# Fitting a minibinder to ribosome-binding factor A

Our target, ribosome-binding factor A from Thermodesulfatator: MKGHRDRRMADFIQEEISQIIREEISDPAFKEMITISRVEVSPDLKHARVYYQVHGGEEAEALVAQGFKRASSYIRRLIAKRLYTKFVPEIDFIPDKRTEEEARLEELFARIRHE

Our starting design, a 91-residue minibinder: SIEEYEREFLRYMEELEELMERYEDELSGDERFRRIYRNYHYYKEMYEDFVEEVGDDPDEEDRAFMELLLEMARLAYEDLLRLIEEAERAR

Here is the predicted structure of the unmutated complex.
């Protein structure tokens, strides 16, 4: 059965995509604005989902979402070049909404603690 | 051929192992070296899986997988050589 080598390759590609994206947003101005939550690569290696969090409100969220949408082709080219692979997944960037709610709760508890 | 890819892959893996052992004390703090070290272990494990999973009559998918492993190992080896050259010039 060929399943183990394929799963191990998917895990490797997942880790590499995560590293590439974190390196591309390591600029100090963007590093404070964007956090990569996780990267998921499908077992057939055709799709990758990049979950991210944006700090800075709804305007920042809209700008970052548009930026990722425009950068998708560029990021796929970086993956192909770094990995020397003919098999580059389609990449979807997905905002992680639960972090926004956690941030609101944390801010609220912080105010209670200081008052 | 798949046998040719396999032989070349193993040669690069042996060279990578030897060089990484030789330069680990000097380069273990370098992020690029750590990435090559992690990737080497991924390639090794993928090859071990390949050996267990390939049959007596390898198909096109088997050949493509082995070709991909070879190219990744070759690129890692070339990157490691560049790091070593940089370190030697800095002395």
């Amino acid at each position: 059965m060929k399943g183990h080598r394929d799963r191990r390759m998917a895990d490797f590609i997942q880790e590499e995509i995560s590293q590439i994206i974190r390196e591309e947003i390591s600029d100090p101005a963007f590093k404070e604005m964007i956090t990569i939550s996780r990267v998921e690569v499908s077992p057939d290696l055709k799709h990758a989902r990049v979950y991210y969090q944006v700090h800075g409100g709804e305007e920042a969220e809209a700008l970052v979402a548009q930026g990722f949408k425009r950068a998708s082709s560029y990021i796929r080219r970086l993956i192909a070049k770094r990995l020397y692979t003919k098999f580059v997944p389609e990449i979807d960037f997905i905002p992680d909404k639960r972090t926004e709610e956690e941030a609101r709760l944390e801010e609220l508890f912080a105010r209670i603690r200081h008052e | 051929s798949i046998e040719e890819y396999e032989r070349e892959f193993l040669r690069y893996m042996e060279e990578l192992e030897e060089l990484m052992e030789r330069y680990e004390d000097e380069l273990s703090g370098d992020e690029r070296f750590r990435r090559i070290y992690r990737n080497y272990h991924y390639y090794k494990e993928m090859y071990e899986d390949f050996v267990e999973e390939v049959g007596d009559d390898p198909d096109e998918e088997d050949r493509a997988f082995m070709e991909l492993l070879l190219e990744m190992a070759r690129l890692a080896y070339e990157d490691l050589l560049r790091l070593i050259e940089e370190a030697e010039r800095a002395r």

The binder's second and third helices face the target's positively charged N-terminal region, including K2, R5 and R8, along with its hydrophobic M9 and F12 and a loop carrying Y84. Every structure and binding effect here is a model prediction, not an experimental finding. Each round mutates the baseline, the best design so far.

## Round 1: Y42E and E71V

We begin with Y42E and E71V. Binder Y42, in helix 2, rests on target F12, and E71, in helix 3, on target Y84.

The predicted interface is far less stable, so we keep the starting design. No reliable pose emerges. Putting a charge beside a phenyl ring could be costly, as could shortening residue 71, but we cannot separate the two.

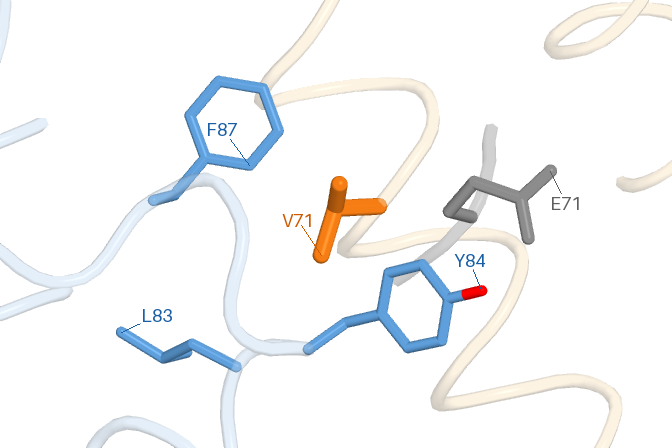
E71V near target L83, Y84 and F87, with the old side chain gray, the new one orange and target residues blue. Here and below, any dashes link polar atoms that lie close in one sampled model; a bond that most other predictions lack is treated as absent in the text.

## Round 2: D49W

Next comes D49W in helix 2. The aspartate lies against target H4 and R5 and forms a salt bridge with R8.

This seems to hurt predicted binding, and we set it aside. The model cannot place the binder confidently. Tryptophan is bulky and uncharged, probably a poor substitute for a small acid among arginines.

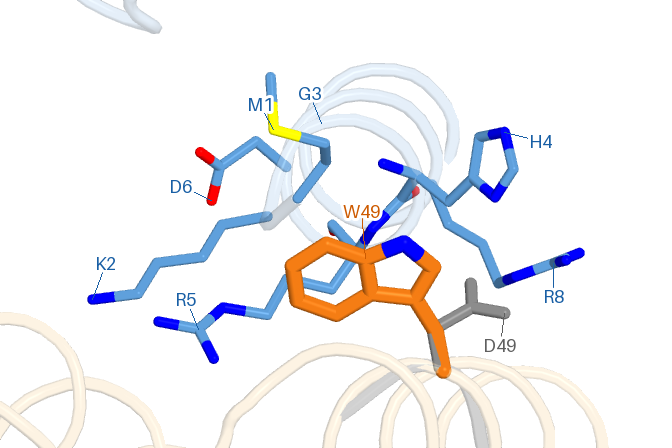
D49W overlaid on the baseline pose, near target H4, R5 and R8.

## Round 3: E45D, F65W and L68T

Now take E45D, F65W and L68T. Binder E45 pairs with target R8. In helix 3, F65 touches target R5 and M9, and L68 touches M9.

Computed engagement is comparable to the baseline, which stays. D45 keeps the salt bridge, W65 keeps the same neighbors, and T68 meets target F87. Preserving the charge and the aromatic ring may explain the tolerance.

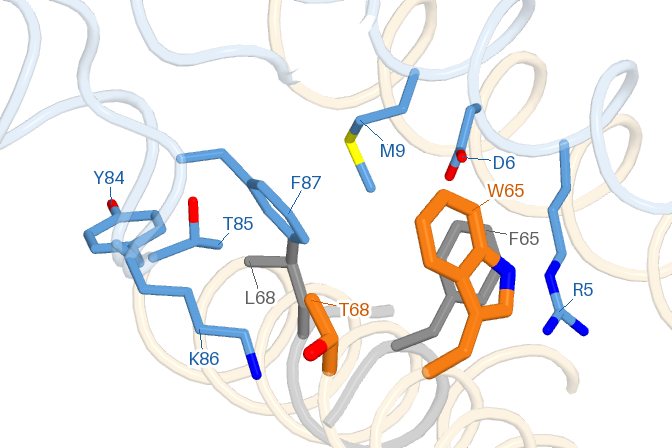
F65W and L68T near target R5, M9 and F87.

## Round 4: F65I and R74E

Here we try F65I and R74E, both in helix 3. F65 sits on target R5 and M9, while R74 only grazes target Y84.

Predicted binding is much weaker, with no dependable pose, and we drop both. Isoleucine may miss the flat ring's packing against arginine, though the charge reversal could also be responsible.

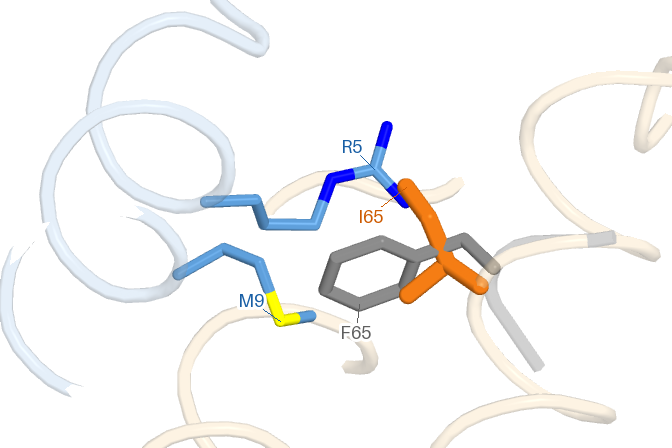
F65I beside target R5 and M9.

## Round 5: N39Q, Y42I and F65W

This round combines N39Q, Y42I and F65W. Binder N39 and Y42 both lean on target F12, and F65 on target R5 and M9.

The modelled interface is less stable and its pose uncertain, so the baseline holds. Since F65W was tolerated in round 3, suspicion falls on the longer amide at 39 or the lost ring at 42.

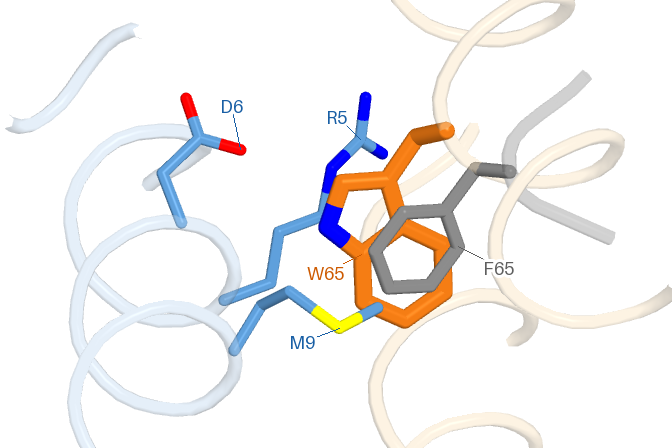
F65W beside target R5, D6 and M9.

## Round 6: R38K and Y42F

Consider R38K and Y42F, both in helix 2. R38 just brushes target Q19, and Y42 lies on target F12.

The pair appears to help predicted binding and becomes our baseline. K38 forms salt bridges with target E15 and E16, while F42 nestles among target R8, M9, F12 and L83. Removing the hydroxyl plausibly lets the ring settle into this largely hydrophobic patch, although the mutations share the credit.

Notice that the wider interface shifts too. Binder N39, Y43 and M46 leave target F12. N39 now hydrogen-bonds to the backbone of target R82, binder R35 pairs with target E16, and binder I36 reaches target Y84.

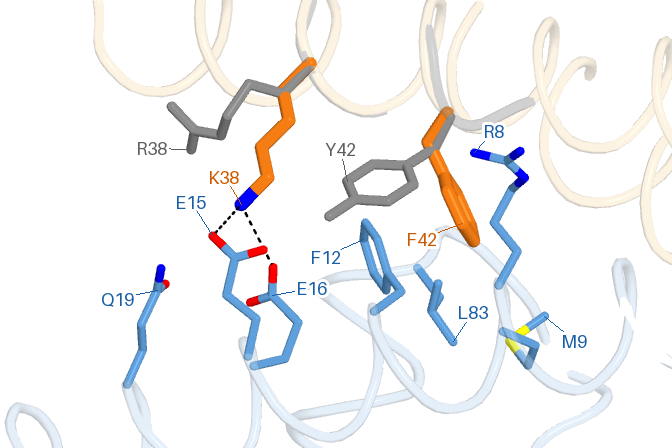
Y42F and R38K, with the designs superimposed, near target M9, F12, E15, E16 and L83.

## Round 7: E71N

We turn to E71N alone. In the current pose, E71 lies along target T85 and F87.

Predicted engagement falls sharply, so we keep glutamate. N71 hardly reaches the target, only skimming Y84. Elsewhere, binder K38 loses target E15, and binder Y43 loses its hydrogen bond to the target's L83 backbone. Glutamate's reach, and perhaps its charge, seem to hold this loop against the binder.

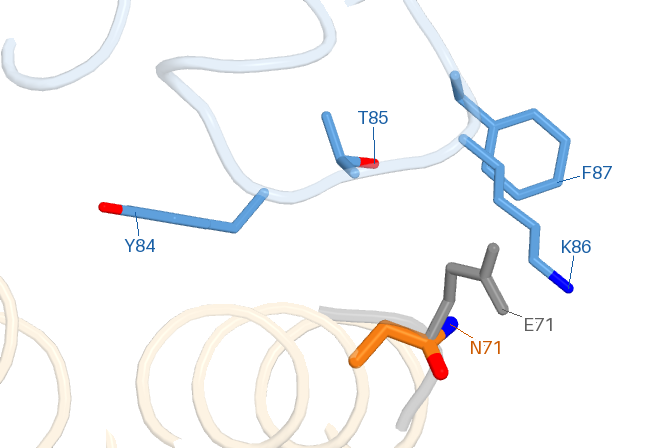
E71N beside the target loop from Y84 to F87.

## Round 8: K38L and E45Y

Next are K38L and E45Y. K38 pairs with target E15 and E16, and E45 with target R8.

The prediction is much weaker binding, without a trustworthy pose, and neither mutation stays. Leucine cannot make lysine's salt bridges, and tyrosine may crowd target R8. Either could account for the loss.

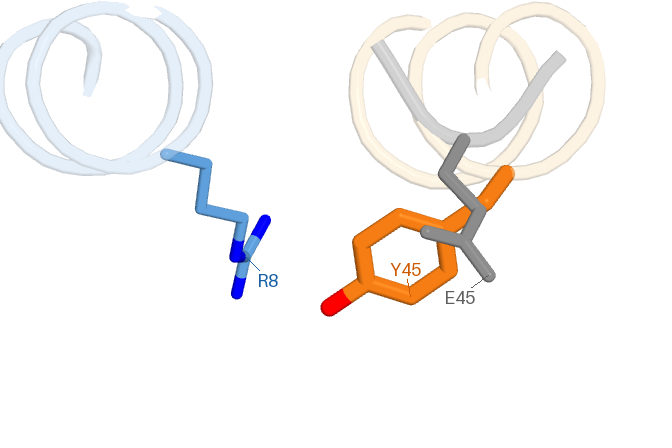
E45Y beside target R8.

## Round 9: F65W, E71L and M72I

Along helix 3 we make F65W, E71L and M72I. F65 contacts target R5 and L45, E71 contacts target T85 and F87, and M72 contacts target L83 and T85.

The computed interface is far less stable, with no settled pose, so we move on. Losing E71 again is a likely cause, but the larger ring at 65 or the branched isoleucine at 72 may also fit badly.

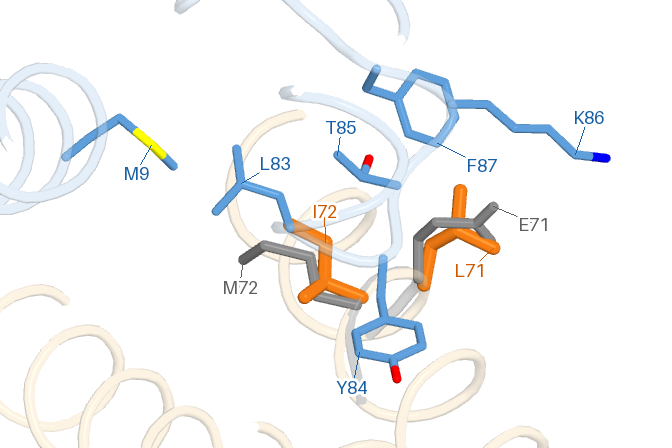
E71L and M72I overlaid on the baseline pose, near target L83, T85 and F87.

## Round 10: E45G and L75N

Now we pair E45G with L75N. E45 holds its salt bridge to target R8, and L75, in helix 3, rests against target Y84.

In the model this seems to help binding, and we carry both forward. G45 hydrogen-bonds to target R8 through its backbone, so that salt bridge proves dispensable here. N75 keeps the packing on Y84 and adds a hydrogen bond to its backbone. An amide plausibly suits a loop with exposed backbone groups, though neither mutation is tested alone.

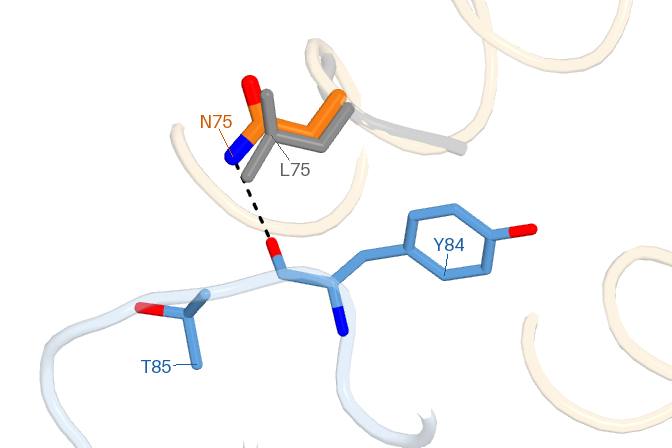
L75N beside target Y84 and T85.

## Round 11: I36V

I36V removes a single carbon from a helix 2 residue that touches target Y84.

Predicted engagement improves, and valine joins the baseline. V36 still touches Y84. Farther away, binder E53 gains packing on target R5, while binder E61 loses target P43. The contacts offer no clear explanation for the gain.

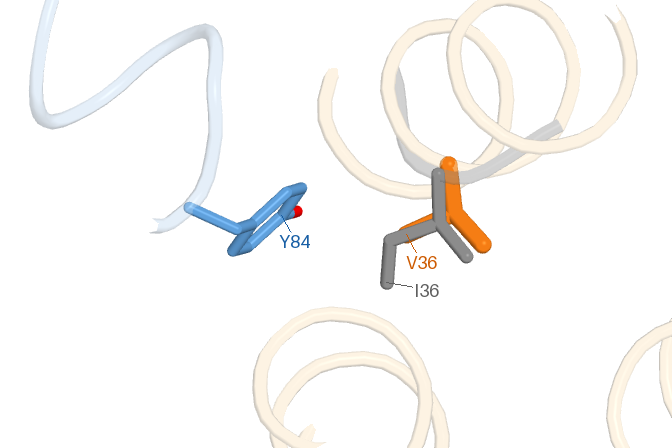
I36V beside target Y84.

## Round 12: K38E and D59Q

Here the mutations are K38E and D59Q. K38 bridges target E15 and E16, while D59, in a binder loop, has only a glancing contact with target K2.

Binding is predicted to weaken, and the baseline stands. Neither new residue holds a steady target contact. The likelier culprit is E38, which puts a negative charge near the target's glutamates.

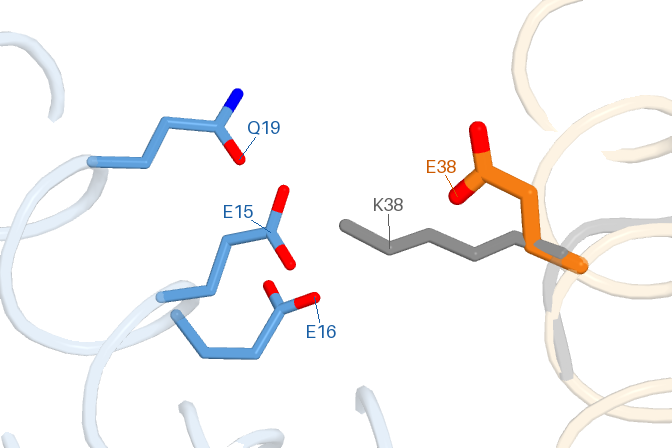
K38E near target E15, E16 and Q19.

## Round 13: R32A, E53K and A76N

We next try R32A, E53K and A76N. Binder R32 grazes target Y84, and A76 sits against it. E53, in helix 2, lies along the target's N-terminus, hydrogen-bonding to the H4 backbone and pairing with R5.

The predicted interface is much less stable, and we discard the set. No convincing pose appears. Lysine at 53 would probably repel target R5, and asparagine at 76 might crowd target Y84.

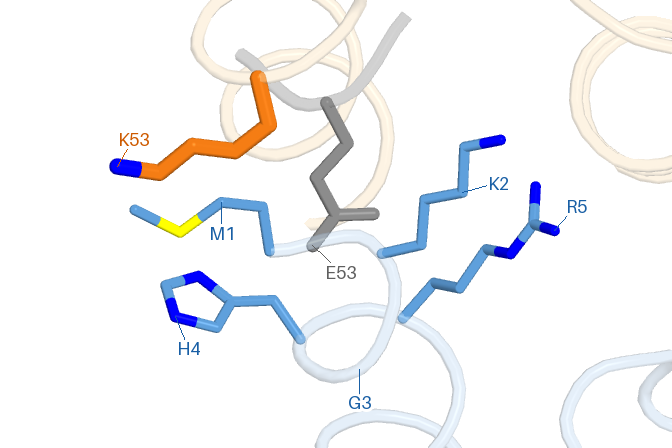
E53K near target K2, H4 and R5.

## Round 14: D59N

D59N neutralizes the loop aspartate that lightly touches target K2.

This seems not to matter for predicted binding, so we retain D59. N59 has no lasting target contact, suggesting that this charge contributes little. That also points toward K38E as the problem in round 12.

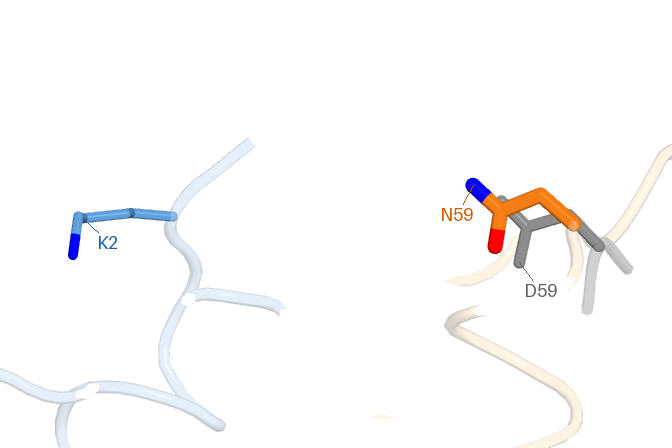
D59N near target K2.

## Round 15: M46L, E52R and D56E

Now come M46L, E52R and D56E. M46, in helix 2, touches target R8 and M9. Neither E52, farther along that helix, nor the loop residue D56 has a steady target contact.

Computed engagement improves, and all three enter the baseline. L46 lies against target R5 and R8. R52 reaches target H4, despite approaching the like charge of R8, while E56 stays out of contact. Leucine may suit the arginines' hydrocarbon stems, or the H4 contact may help, but we cannot assign the credit.

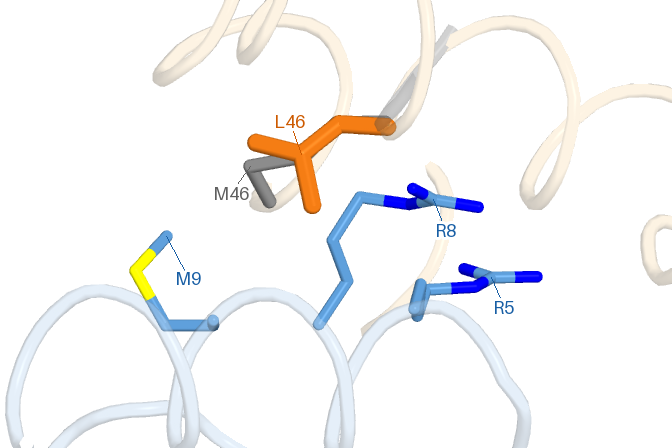
M46L among target R5, R8 and M9.

## Round 16: R32K and F65D

Take R32K and F65D. R32 skims target Y84, and F65 packs against target R5 and L45.

Predicted binding is far weaker, so we keep neither. K32 makes no steady contact. D65 finds a salt bridge with target K86 and touches F87, but binder R35, V36 and N39 all lose target Y84. Removing the ring probably lets the binder shift, at a cost the new salt bridge cannot repay.

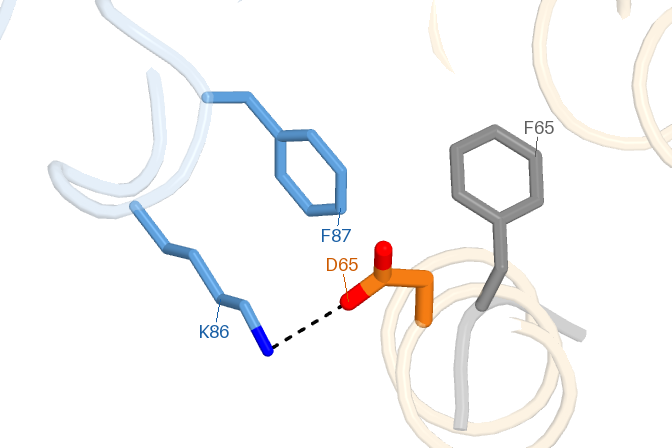
F65D, with the designs superimposed, near target K86 and F87.

## What this target wants

The best design is the one from round 15, carrying I36V, R38K, Y42F, E45G, M46L, E52R, D56E and L75N. Its interface is confidently modelled, and it is predicted to bind far better than the start.

Its sequence: SIEEYEREFLRYMEELEELMERYEDELSGDERFRRVYKNYHFYKGLYEDFVREVGEDPDEEDRAFMELLLEMARNAYEDLLRLIEEAERAR

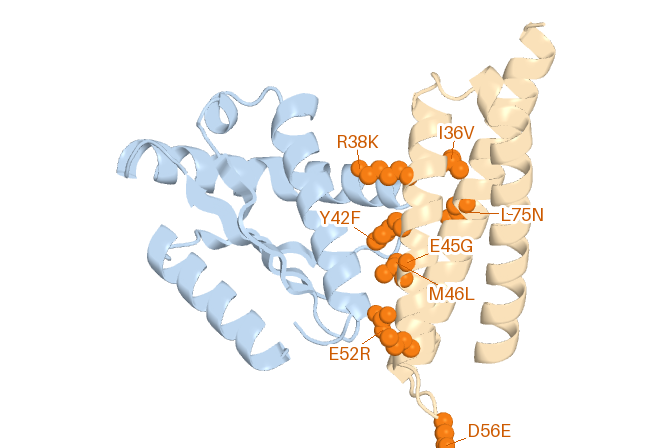
The final complex, with the target pale blue, the binder pale orange and side chains that differ from the start as orange spheres.

So what do the predictions favor? At the center, they favor phenylalanine at binder position 42, against target M9, F12 and L83, and an aromatic ring at 65, beside target R5 and L45. Around these they favor complementary charges: lysine at 38 for target E15 and E16, and acids at 49, 53 and 62 for target R5 and R8. Position 45 can do without its acid, and the charge at 59 matters little.

Along the target's loop, they favor glutamate at 71, which in the final model hydrogen-bonds to target T85 and the K86 backbone. Target Y84 is met by the binder's compact V36 and A76 and its hydrogen-bonding N39, N75 and D79.

The predictions argue most directly against replacing E71 or putting tryptophan at 49. With less certainty, because those mutations came in groups, they also discourage removing the rings at 42 and 65, adding bulk at 45, or reversing the charges at 38 and 53.